# Antibody recognition of an anticodon-binding domain

This site posed a mixed chemical problem: its helices were crowded with carboxylates, interspersed with a few basic side chains, while a neighbouring loop offered hydrophobic groups and exposed backbone. The target was an aminoacyl-tRNA synthetase class I anticodon-binding domain-containing protein from Pseudomonadota, and the binder an antibody Fv. All structures and binding effects here, however plausible, were computed and not measured.

Target sequence: MVLSCDSLFADKINYDEASAGKFLKNEIISPLEDVVDSLRESDWNQESISEALKSVCEKHEIGFGKIGQPIRIAVTGGTQSPSIDQTLILLDQETVVDRIDAAIEYIKENSNEET

Starting antibody: VH: QVQLQESGPGLVKPSETLSLTCTVSGGSSSVSTSSWGWIRQPPGKGLEWIGSIFKDGSTLYNPSLKSRVTISVDTSKNQFSLKMNSMTAADTAVYYCARVYVRLSYFTGLPTSPRFEYWGQGTLVTVSS VL: QSALTQPPSVSGAPGQRVAISCTGSSAVFGGGSEVHWYQQLPRTAPKLLIYGNTRRASGVPDRFSGSQSGTSASLVITGLQPEDEADYFCQSFIRSTQVVVFGTGTKVTVL

Computed backbone of the complex, before any changes:
């Protein structure tokens, strides 16, 4: 029996290439890593998710828009969705964390290629 | 926030089966939505991975132990368990349960390196006649 | 024999720098598997210290740092403190056989 299964492959997110090129940049890696850590410990409701994201923005001294689009791309593949907290609660906590971590991986691999 | 507690017998006779349970409490994690592992440490020695059960229900076992190990989940009690047959003196160790984080790589679709985030206190299991 | 080899012990005086190597084969490192590090204080369970080669776990002081290059990973402790006296284990994953491997362990002694 292998670690992965068909349900995990069915959940893979394919990024809109133009959006990923615009928003999934090296500068957002550290904020996104903190988003992952905070969301893993968060209660899974809109208020707690919104507070976790706000706290990361305050720590990094960035506006919410700086992390909002990268997170939306990570979990949906594009930039067209409801507010981010509404979008995230439609998924379970582990799915959201997995998708944001995968986006961090994506950014790190592309920066090594020196776009 | 997530807390893990091992429970089971501290003494097992040679050739008998070890049965350990890990109770998961605290945090928002449920036993069915996370991945879990068992690791052991003989007194004064290093860590040995026994096996893991993942959120999709699949299992991986250390090849050296695979023939005698079963890991399972009981969602009704929020527990996961280890069963190890044919115990010998060489199996005397502290047994730890832990929460595992792992995901699939975006590029390869293969598992990333699992890590063990939270550990139970450990329980000593002695195999002696 | 062990897929990840560490020195059995290292020592340093308070305030000094110590480094712990974790050396493996291409079976571990050639697949791009990340290395994690655990601290085990005397008579306690291991605790995640560094994950993903370089990232400190929550609450870990910045005097701990990790790196990975080639067939080796390294944990560095700067400004060594008496409470850092513990066993340290690296850990990774052999992707081809799907086996979790722990390093042989290193005892850090603070003189």

Residues were numbered sequentially along each chain. Each trial altered the best design so far, called the template, and was compared with it.

Trial 1. Light E34A/Q98F replaced a CDR-L1 glutamate with no steady target contact and a CDR-L3 glutamine that grazed target V2 and L3. The antibody was predicted to bind better and became the template. Neither new residue held a lasting contact, so local interactions did not explain the gain, although removing a negative charge may have suited this acidic surface.

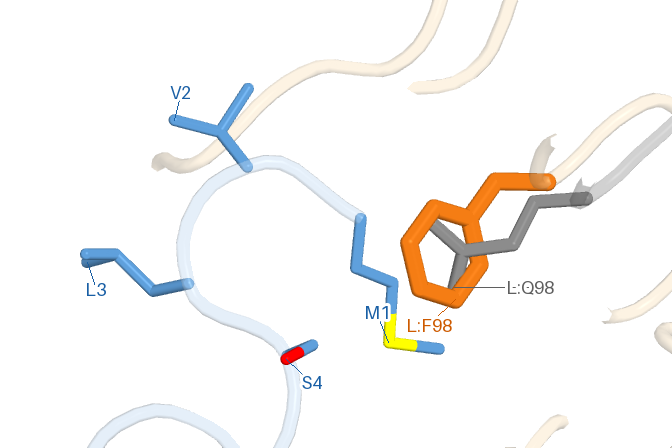
Light Q98F beside target M1, V2, L3 and S4, with the old side chain gray, the new one orange and target residues blue. In every panel, a dashed line is a polar contact in that particular model; some don't hold up in repeat predictions, and the text doesn't count them.

Trial 2. Heavy V102F/F107N was combined with light G52E. In CDR-H3, V102 had rested on target F9, and F107 on target E105, Y106 and E109; light G52 had no steady partner. The modelled interaction grew stronger, and all three changes were kept. In a shifted pose, heavy N107 hydrogen-bonded to target E109, light E52 formed a salt bridge with target K108, and heavy F102 brushed target D101. Better polar pairing probably helped, but the trial did not separate the contributions.

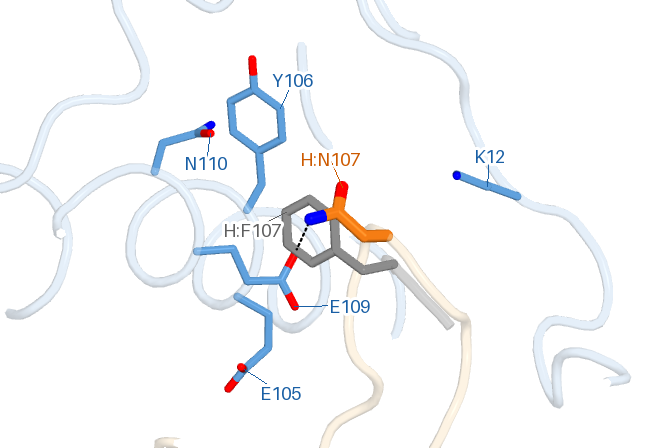
Heavy F107N with target K12, E105, Y106, E109 and N110.

Trial 3. Light F98Q restored the original glutamine in place of a phenylalanine that now lay against target V2. Predicted binding improved, making this the template. The glutamine only skimmed target S4 and C5, offering no clear explanation. A polar residue may simply have been more comfortable at the interface's edge.

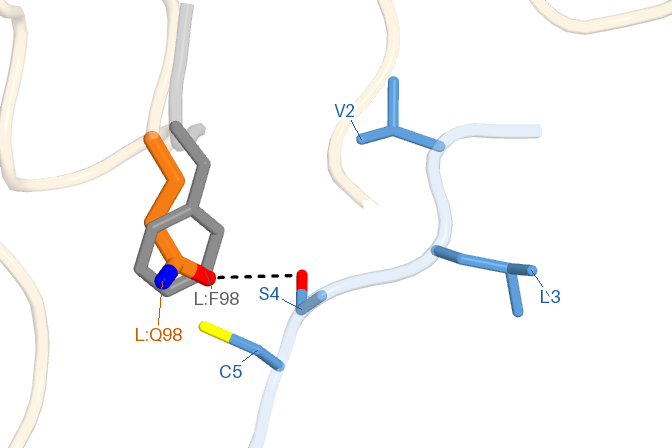
Light F98Q near target V2, L3, S4 and C5.

Trial 4. Heavy F102V reverted a ring that had settled against target L8. The design was predicted to bind far worse and was dropped. Valine still reached L8, but the pose moved, and salt bridges from heavy K55 to target E94 and heavy R103 to target E33 disappeared. The larger side chain probably helped position the whole loop.

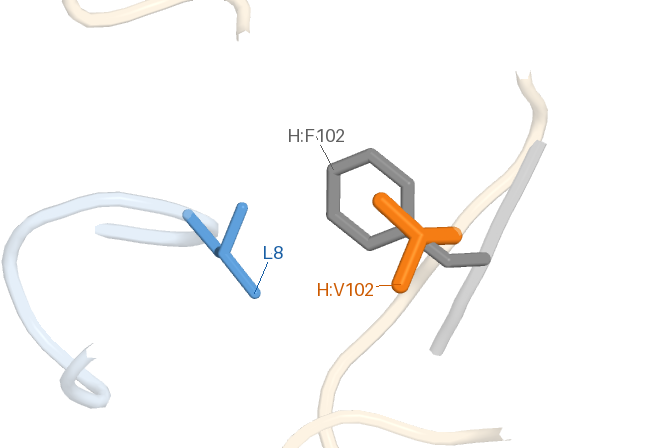
Heavy F102V and target L8, with the old binder laid onto the new pose.

Trial 5. Heavy R103L replaced an arginine that formed salt bridges with target E33 and E105 and lay along target D101 and I104. The modelled interaction became much weaker, so arginine stayed. Leucine retained only the D101 contact, in an altered pose. This acidic patch appeared to need both reach and positive charge, despite the nearby target K108.

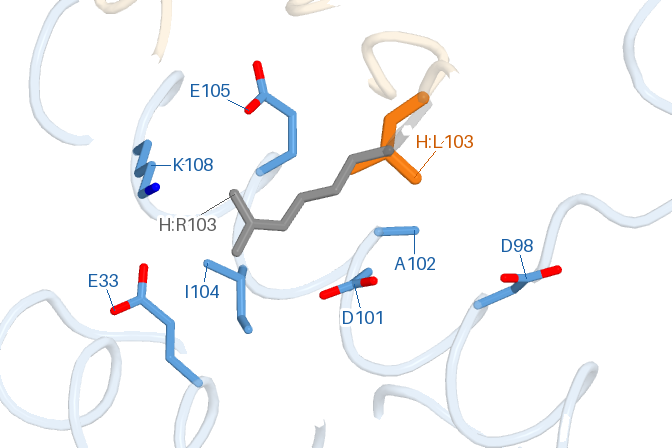
Heavy R103L among target E33, D101, I104, E105 and K108.

Trial 6. Heavy L104K/S105M changed a leucine nestled against target L8 and F9 and a serine hydrogen-bonded to target E109. Predicted binding was worse, and the template stood. The antibody shifted, leaving lysine barely reaching target D98, A102 and E105, and methionine grazing target E105 and E109. Lost hydrophobic contact, the lost hydrogen bond, or both could have been responsible.

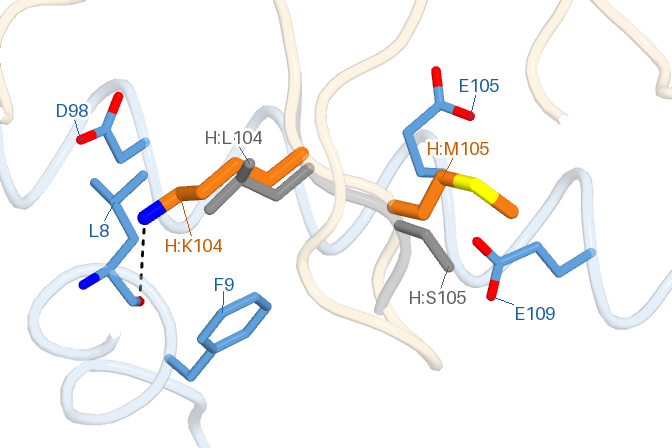
Heavy L104K/S105M with target L8, F9, D98, E105 and E109.

Trial 7. Heavy L60M/S105I/Y106F altered the CDR-H2 leucine touching target S4 and C5, the serine bonded to target E109, and a tyrosine lying against target K12, Y15 and Y106. The variant was predicted to bind far worse and was discarded. No reliable pose emerged. The tyrosine had hydrogen-bonded to the backbone of target I13 and Y15, so its missing hydroxyl was one suspect, alongside the serine's.

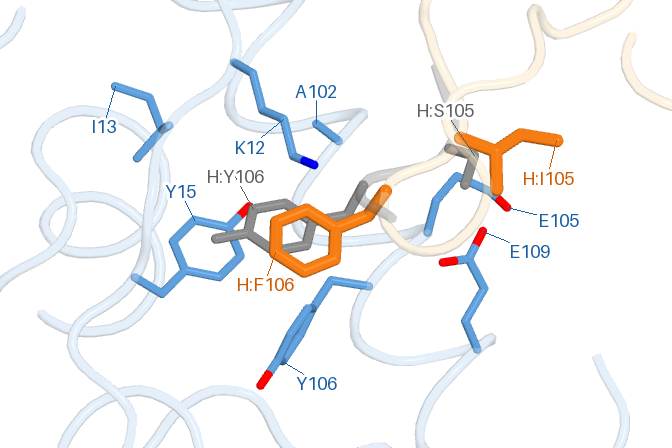
Heavy Y106F and S105I with target K12, I13, Y15, Y106 and E109.

Trial 8. Heavy D56P/S105P put prolines in place of a CDR-H2 aspartate that grazed target L8 and the serine bonded to target E109. The modelled interaction weakened sharply, and neither was kept. P56 found no steady partner and P105 made only glancing contacts. The pose shifted, breaking the backbone hydrogen bond between heavy G109 and target L8. Either proline might have distorted its loop.

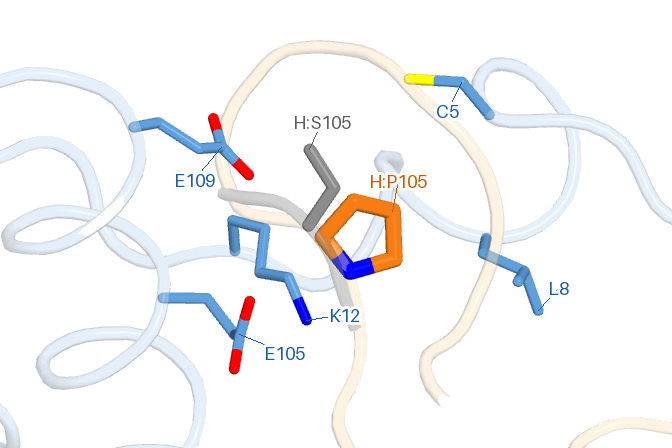
Heavy S105P near target C5, L8, K12, E105 and E109.

Trial 9. Heavy R103G/Y106F/T112A removed the arginine paired with target E33 and E105, the tyrosine hydroxyl near target I13 and Y15, and a threonine hydrogen-bonded to target E105. Predicted binding fell steeply, leaving the template unchanged. The antibody could not be placed with confidence. Given trial 5, losing the arginine might alone have sufficed.

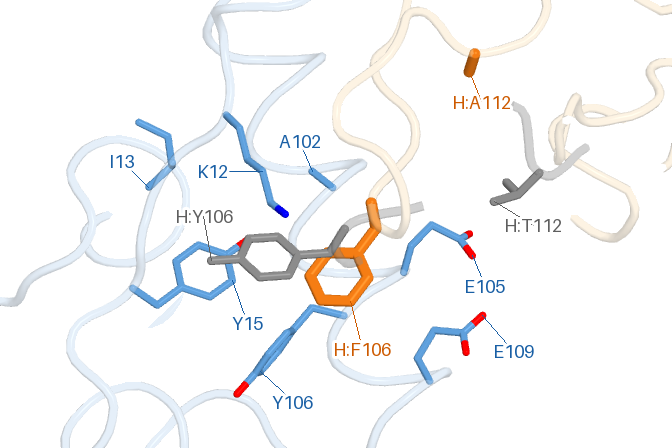
Heavy Y106F and T112A with target K12, I13, Y15, E105 and Y106.

Trial 10. Heavy L104Y/E117D came with light Q98G. The leucine had covered target L8 and F9, the glutamate had paired with target R40, and the glutamine had skimmed target S4 and C5. This combination was predicted to bind worse and was set aside. Heavy Y104 kept both hydrophobic contacts and hydrogen-bonded to L8's backbone, heavy D117 kept the salt bridge, and light G98 had no steady contact. However, heavy F102 lost target L8, perhaps crowded out by the tyrosine.

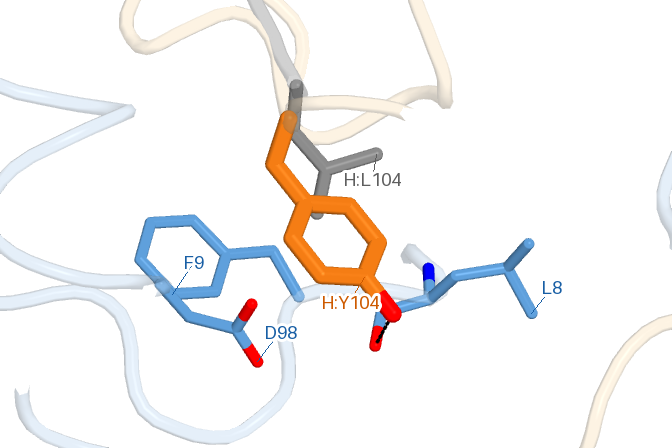
Heavy L104Y with target L8, F9 and D98.

Trial 11. Heavy Y106G/T112L and light F29A replaced the tyrosine lying against target K12, Y15 and Y106, the threonine bonded to target E105, and a CDR-L1 phenylalanine without steady target contact. The modelled interaction was much weaker, and the changes were rejected. With no dependable pose, the cause remained uncertain, though glycine could supply neither the tyrosine's ring nor its hydroxyl.

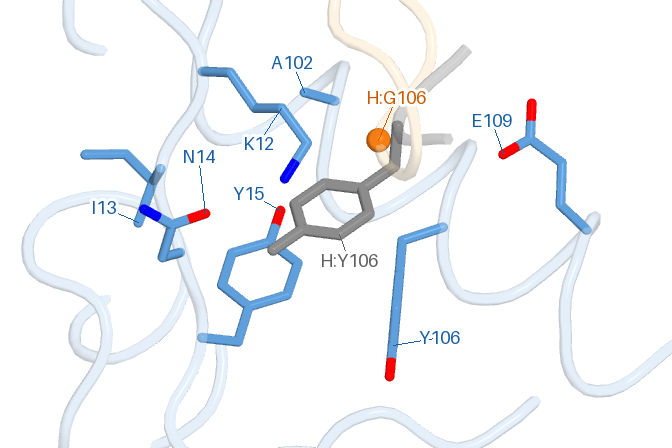
Heavy Y106G with target K12, I13, Y15, Y106 and E109.

Trial 12. Heavy G109S/T112F changed the glycine whose backbone bonded to that of target L8 and the threonine bonded to target E105. The antibody was predicted to bind far worse, so the template remained. S109 merely brushed target L8, F9 and K12, while F112 touched E105 without hydrogen bonding. Added bulk at either position may have disrupted a close fit.

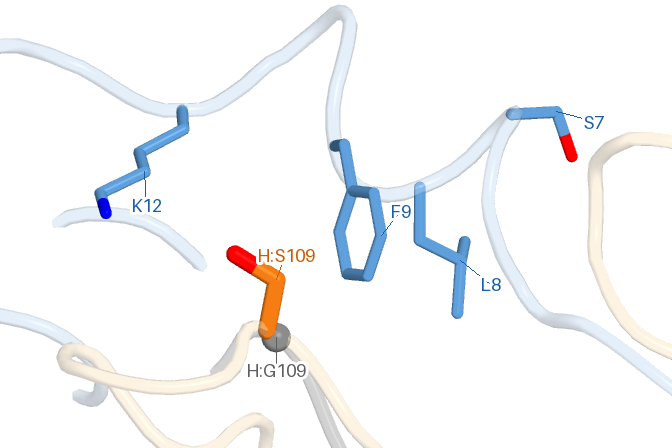
Heavy G109S beside target S7, L8, F9 and K12.

Trial 13. Heavy S58R/G109D was joined by light R55N. The CDR-H2 serine had grazed target C5 and L8, the glycine had bonded to L8's backbone, and the CDR-L2 arginine had formed salt bridges with target E33, D34 and D37. The modelled interaction weakened, and nothing was carried forward. In a displaced pose, heavy R58 and D109 lacked steady contacts, while light N55 hydrogen-bonded to target S30 and D34. These neutral bonds probably compensated poorly for the lost salt bridges and backbone pairing.

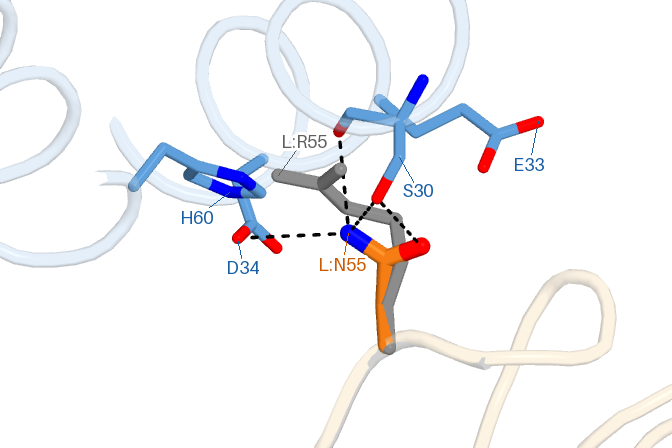
Light R55N with target S30, E33, D34 and H60, the old binder laid onto the new pose.

Trial 14. Heavy F102Y/Y106F/T108I altered the ring against target L8, the tyrosine bonded to target I13 and Y15, and a threonine just reaching target S7. Predicted binding was much worse, and the variant was abandoned. No trustworthy pose was found, as in every trial that changed heavy Y106. That pattern implicated the tyrosine, although it was never changed alone.

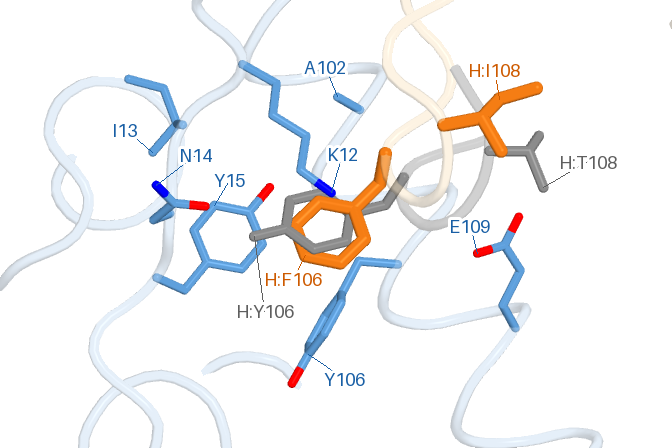
Heavy Y106F and T108I with target K12, I13, Y15, Y106 and E109.

The best design came from trial 3 and carried heavy V102F/F107N and light E34A/G52E. It was predicted to bind far better than the starting antibody, with a confidently modelled interface.

Final antibody: VH: QVQLQESGPGLVKPSETLSLTCTVSGGSSSVSTSSWGWIRQPPGKGLEWIGSIFKDGSTLYNPSLKSRVTISVDTSKNQFSLKMNSMTAADTAVYYCARVYFRLSYNTGLPTSPRFEYWGQGTLVTVSS VL: QSALTQPPSVSGAPGQRVAISCTGSSAVFGGGSAVHWYQQLPRTAPKLLIYENTRRASGVPDRFSGSQSGTSASLVITGLQPEDEADYFCQSFIRSTQVVVFGTGTKVTVL

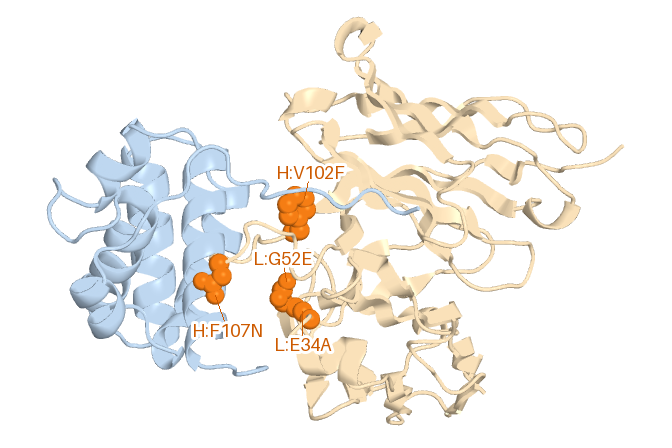
The final complex, with the target pale blue, the binder pale orange and side chains differing from the start as orange spheres.

The predictions favored a CDR-H3 that served both kinds of surface. The clearest requirements, each tested alone, were heavy F102, a large hydrophobe against target L8, and heavy R103, a long cation between target E33 and E105. Combined changes suggested keeping leucine at heavy 104 for target L8 and F9, tyrosine at heavy 106 for the target I13 and Y15 backbone, and glycine at heavy 109 for backbone pairing.

Around this core, the models favored small polar residues at heavy 105, 107 and 112 facing target E105 and E109, and complementary charges: light R55 at the acidic helix, light E52 at target K108 and heavy E117 at target R40. They argued against shrinking heavy F102, removing the arginines, enlarging heavy G109, or trading hydrogen-bonding side chains for hydrophobic ones.